Scientist: The target is an MmcQ/YjbR family DNA-binding protein from bacteria: MPTSKQILNKLRRICLSYPDAEESETWGKPHFRVKNKIFCGFGEEEDGTPVIGFKLSMAHQKKVIARSGFWKAPYVGKHGWVSMDASKIKDWKKVEAFVDESFRLIAPKRTLAKLED

The starting antibody Fv, numbered sequentially along each chain, is: VH: QVQLQQSGGGLVQPGGSMKIFCAASGFNFKYARMDWVRQSPEKGLEWVAEIDRLSGKLETYYAESVKGRFTITRDDSKSRMSLQMNSLRAEDTGIYYCSGKYGFITYWGQGTTVTVSS VL: DIQLTQTPLSLPVSLGDQASISCRSSQSLDESDALTVLHWYLQKPGQSPKLLIYKASTRASGVPDRFSGSGSGTDFTLKISSVEAEDLGVYFCSQDLNNITFGGGTKLEIK

Colleague: All structures and effects on binding here are computed, not measured, and may be mistaken.

Scientist: The first design has light S32K, in CDR-L1, where the serine only grazes target K90 and D91. What happens?

Colleague: It is predicted to bind far worse, with no reliable pose, so S32 stays. A long, positive side chain may be repelled by target K90.

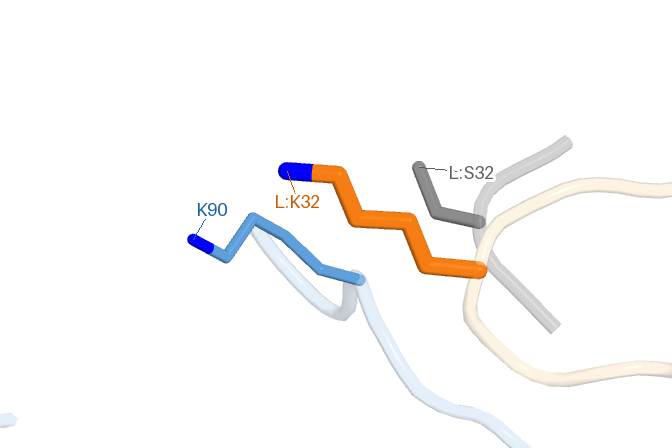
Light S32K laid over the earlier pose near target K90, with the old side chain gray, the new one orange and target residues blue. Here and below, any dashes link polar atoms that lie close in one sampled model; the description keeps to bonds found in a majority of the models.

Scientist: What about heavy Y102H with light D30S? The CDR-H3 tyrosine rests against target L16, and the CDR-L1 aspartate has no lasting contact.

Colleague: The calculation favors the pair, making this the best design so far. Heavy H102 still rests on L16 and hydrogen bonds to its backbone, while light S30 makes no stable contact. Elsewhere, heavy D52 gains a salt bridge to target K5, light E31 gains one to K10, and light S32 hydrogen bonds to target E96. The loops may settle better, but neither mutation can be credited alone.

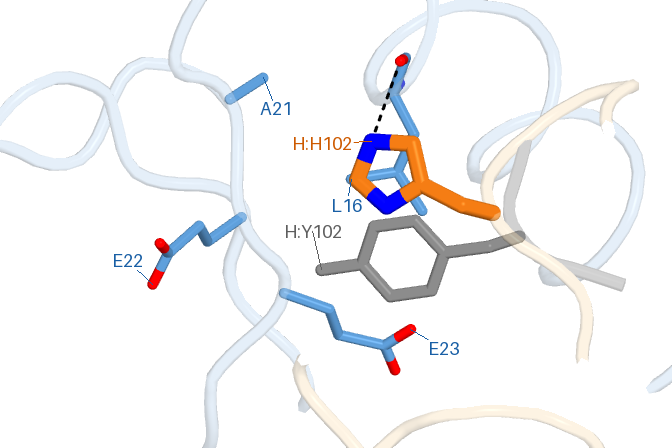
Heavy Y102H beside target L16, A21, E22 and E23.

Scientist: Building on that, take heavy R53K and L54I in CDR-H2. R53 has a backbone hydrogen bond with target R12, and L54 leans on K5.

Colleague: Predicted binding is worse, so both are dropped. Heavy K53 keeps the backbone bond, but I54 only brushes K5, L8 and R12, and the pose moves. Isoleucine branches nearer the backbone and may fit less well against K5, though the lysine could also contribute.

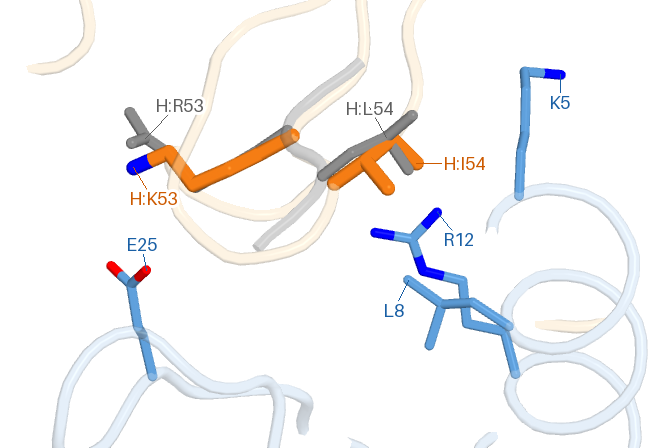
Heavy R53K and L54I with target K5, L8, R12 and E25.

Scientist: Suppose heavy H102Y comes with light T36I. The histidine has its contacts with target L16, and the CDR-L1 threonine has no regular partner.

Colleague: That design is strongly disfavored by the calculation and has no dependable pose, so it is set aside. Losing the histidine's hydrogen bond or disturbing the light loop could matter, but the contacts don't settle it.

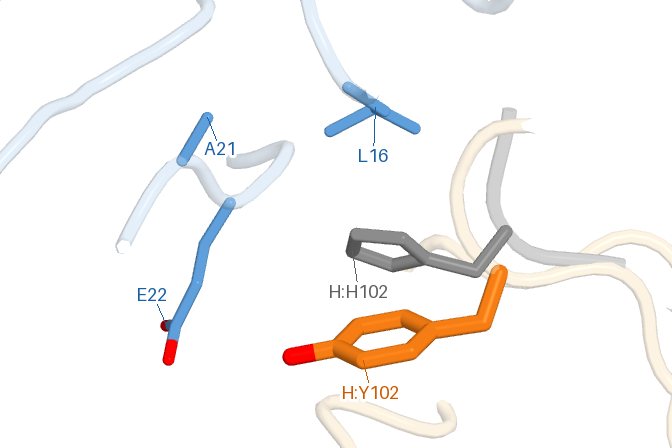
Heavy H102Y laid over the earlier pose beside target L16, A21 and E22.

Scientist: And heavy E50R with S55Y, both in CDR-H2? E50 forms a salt bridge with target K5, and S55 lies at the edge of E25, G28 and P30.

Colleague: It is predicted to bind much worse, and no clear pose emerges. Arginine would turn attraction to K5 into repulsion, and tyrosine may be too bulky near P30. Either could be responsible, and neither is kept.

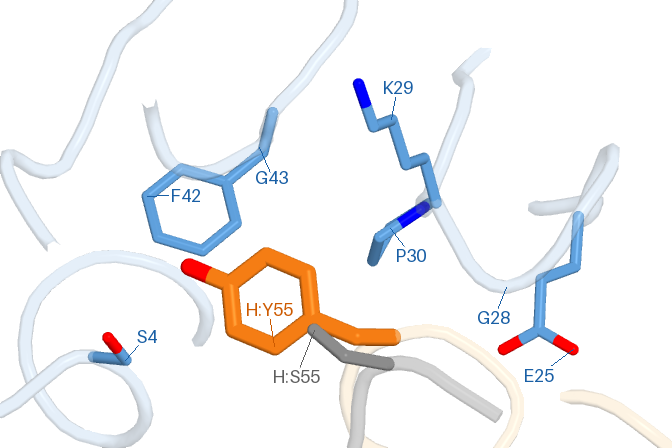
Heavy S55Y laid over the earlier pose near target E25, G28, P30 and F42.

Scientist: How does light E31D fare? This CDR-L1 glutamate lies against target K10 and W92 and makes a salt bridge to K10.

Colleague: The calculation strongly disfavors it and cannot place the antibody with confidence. Aspartate has the same charge but is a carbon shorter, so it probably struggles to reach K10 while lying against W92. E31 stays.

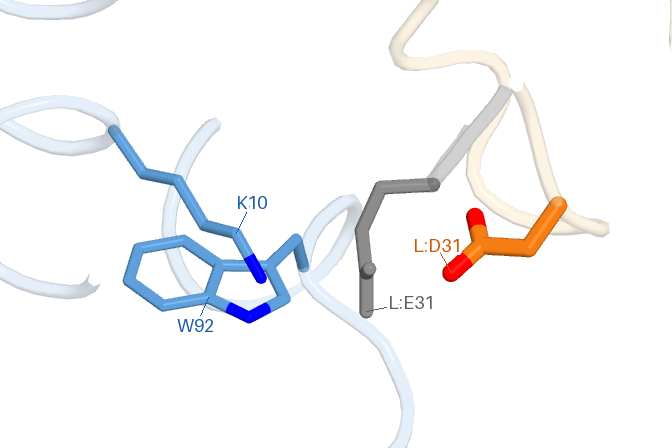
Light E31D laid over the earlier pose with target K10 and W92.

Scientist: Then light D96E, in CDR-L3? The aspartate holds target R13 through a salt bridge and a backbone hydrogen bond.

Colleague: This too is predicted to bind far worse, without a trustworthy pose, so D96 remains. With the backbone already close to R13, a longer side chain may overshoot. At both of these acidic positions, length seems to matter as well as charge.

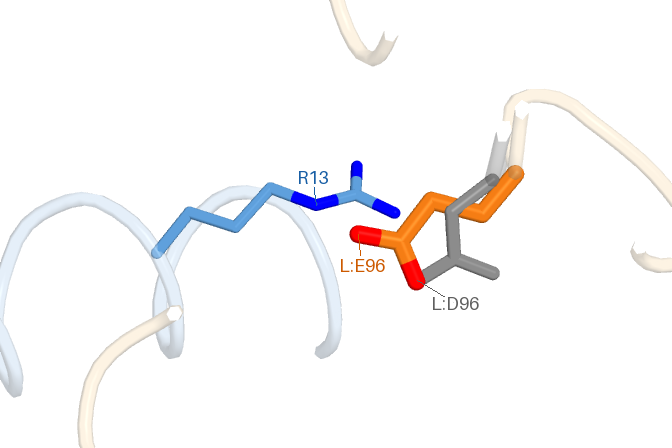
Light D96E laid over the earlier pose next to target R13.

Scientist: Consider heavy R53W with light V37E. The arginine has its backbone bond with target R12, and the CDR-L1 valine sits against R13.

Colleague: Predicted binding is much worse, the pose is uncertain, and both are discarded. Glutamate near an arginine sounds attractive, but it may bury a charge where valine offers a greasy surface. Tryptophan could also crowd the interface.

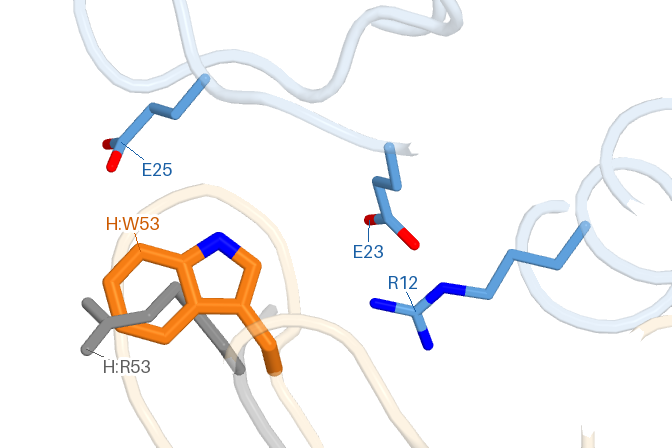
Heavy R53W among target R12, E23 and E25.

Scientist: What of heavy R33Q and D52T? R33, in CDR-H1, is close to the positive target residues K5 and R13. D52, in CDR-H2, forms salt bridges with K5 and R12.

Colleague: This design is predicted to bind better and becomes the best so far. Heavy Q33 just reaches target N9, and T52 hydrogen bonds to R12. Relieving repulsion from this positive helix plausibly outweighs the lost salt bridges, although the mutations are only seen together.

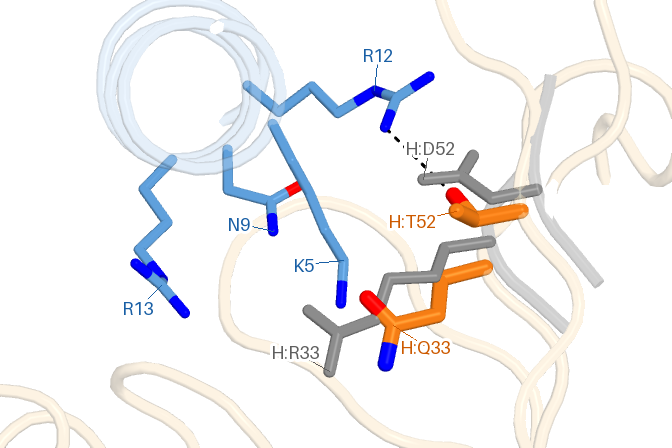
Heavy R33Q and D52T facing target K5, N9, R12 and R13.

Scientist: On that background, what does heavy H102Y do alone? The histidine now simply rests on target L16.

Colleague: It is favored by the calculation and is carried forward. The tyrosine covers L16 and E22 and hydrogen bonds to the backbone of E23, while heavy T52 loses its bond to R12 and light E31 its packing against K10. The longer side chain seems to help by spanning the target's helix and neighboring strand. That casts suspicion on light T36I in the earlier pairing, though the background also differs.

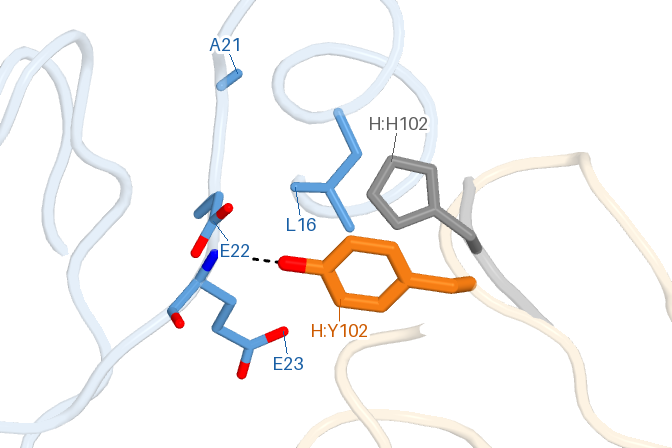
Heavy H102Y with target L16, A21, E22 and E23.

Scientist: And heavy R53Y? Besides its backbone bond with target R12, the arginine now lies along E25 and forms a salt bridge with it.

Colleague: The prediction is worse binding, so R53 stays. Tyrosine keeps the R12 bond and the packing, but offers E25 only a hydrogen bond. Backbone hydrogen bonds between heavy N28 and target E23, and between heavy G56 and target E25, also disappear. Arginine's charge and shape together probably help hold this acidic strand.

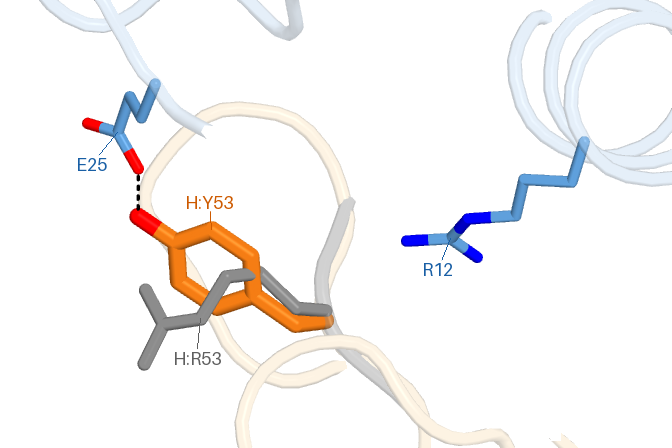
Heavy R53Y beside target R12 and E25.

Scientist: Take heavy N28T with Y102A. The CDR-H1 asparagine and the tyrosine each hydrogen bond to the backbone of target E23, and the tyrosine covers L16 and E22.

Colleague: The calculation disfavors them, and neither is retained. Heavy T28 has no persistent contact, and A102 hardly reaches L16. Both side chains look too short to hold the strand, but their shares of the loss are unknown.

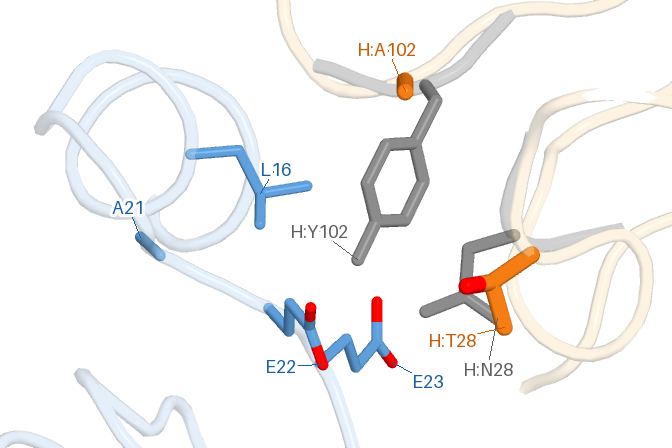
Heavy N28T and Y102A near target L16, A21, E22 and E23.

Scientist: How about heavy Y31M and F104V? Y31, in CDR-H1, lies across target E23, S24 and E25 and hydrogen bonds to the E25 backbone. F104, in CDR-H3, presses on R13.

Colleague: Predicted binding is about unchanged, so the best design so far stands. Methionine covers the same stretch without the hydrogen bond, and valine still meets R13. Packing may matter more here than aromatic rings, unless opposite effects cancel.

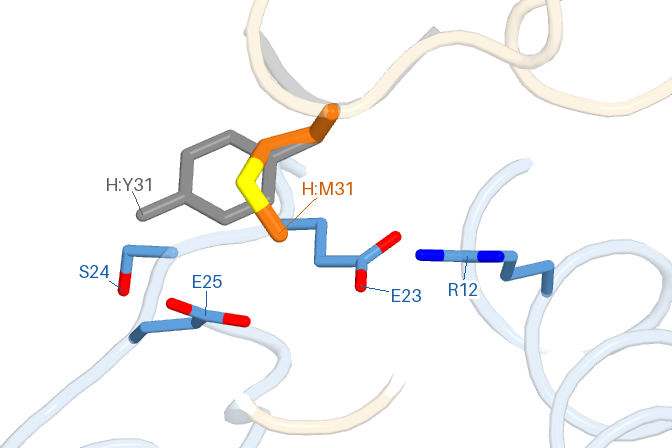
Heavy Y31M with target R12, E23, S24 and E25.

Scientist: What follows from heavy G103Q and light L97P? The CDR-H3 glycine skims target R12 and L16, and the CDR-L3 leucine skims R13.

Colleague: The pair is predicted to bind far worse and is dropped. Heavy Q103 gains a hydrogen bond to the backbone of target A21, light P97 still only skims R13, and heavy N28 loses its bond to E23. Those contacts hardly explain so large a fall. Removing glycine or adding proline could distort either loop.

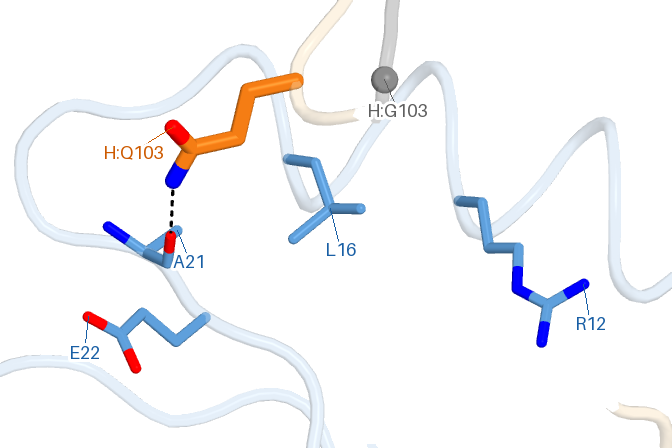
Heavy G103Q near target R12, L16, A21 and E22.

Scientist: And heavy G56N with light S32D? The CDR-H2 glycine has a backbone hydrogen bond with target E25. The serine touches target K93 and hydrogen bonds to E96.

Colleague: They are heavily disfavored by the calculation, with no convincing pose, and are not kept. Aspartate could repel target E96, and the heavy loop may need glycine's flexibility. Since lysine also fares poorly at light 32, a small, neutral residue may suit it best.

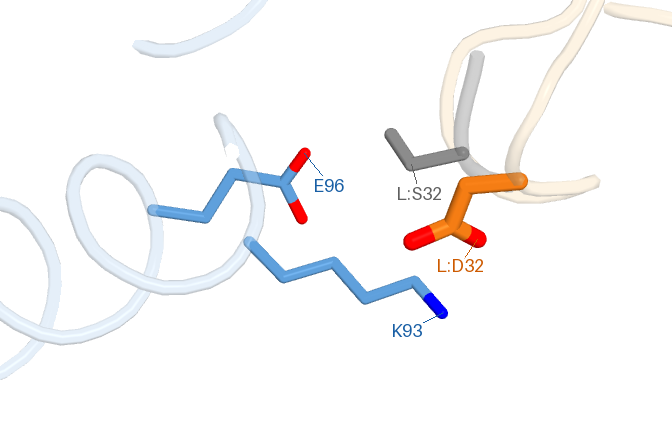
Light S32D laid over the earlier pose with target K93 and E96.

Scientist: Which design is best overall?

Colleague: The one with heavy R33Q, heavy D52T and light D30S, and with heavy 102 back to tyrosine. It is predicted to bind far better than the start, with a confidently modelled interface: VH: QVQLQQSGGGLVQPGGSMKIFCAASGFNFKYAQMDWVRQSPEKGLEWVAEITRLSGKLETYYAESVKGRFTITRDDSKSRMSLQMNSLRAEDTGIYYCSGKYGFITYWGQGTTVTVSS VL: DIQLTQTPLSLPVSLGDQASISCRSSQSLSESDALTVLHWYLQKPGQSPKLLIYKASTRASGVPDRFSGSGSGTDFTLKISSVEAEDLGVYFCSQDLNNITFGGGTKLEIK

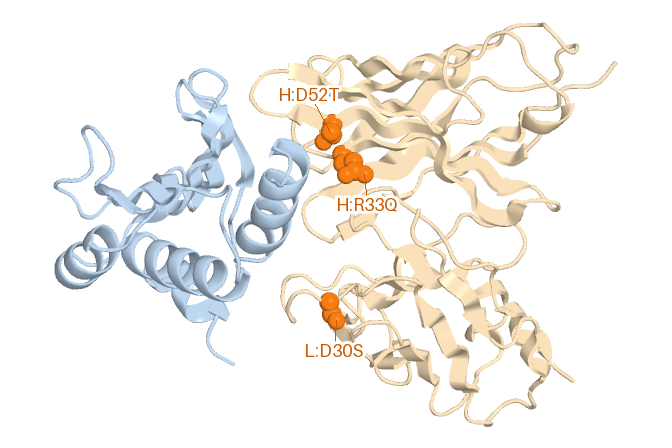
The final complex, with the target pale blue, the binder pale orange and side chains that differ from the start as orange spheres.

Scientist: So what does this target want from a binder?

Colleague: The predictions favor well-placed acids against its positive helix: heavy E50 for K5, light E31 for K10 and light D96 for R13. Nonpolar surfaces surround them, with heavy L54 and Y61 on K5, and heavy F104 and light L35 and V37 on R13. For the acidic strand, they favor heavy R53 pairing with E25, heavy N28, G56 and Y102 making hydrogen bonds involving backbone atoms, and a sizeable residue at heavy 31 for packing. Heavy Y102 also covers L16.

They favor neutral residues at heavy 33 and 52, taken together, and serine at light 32. They argue against changing the length of the acids at light 31 and 96 and, less certainly because those mutations come in pairs, against putting arginine opposite K5, replacing the loop glycines at heavy 56 and 103, or adding proline to CDR-L3.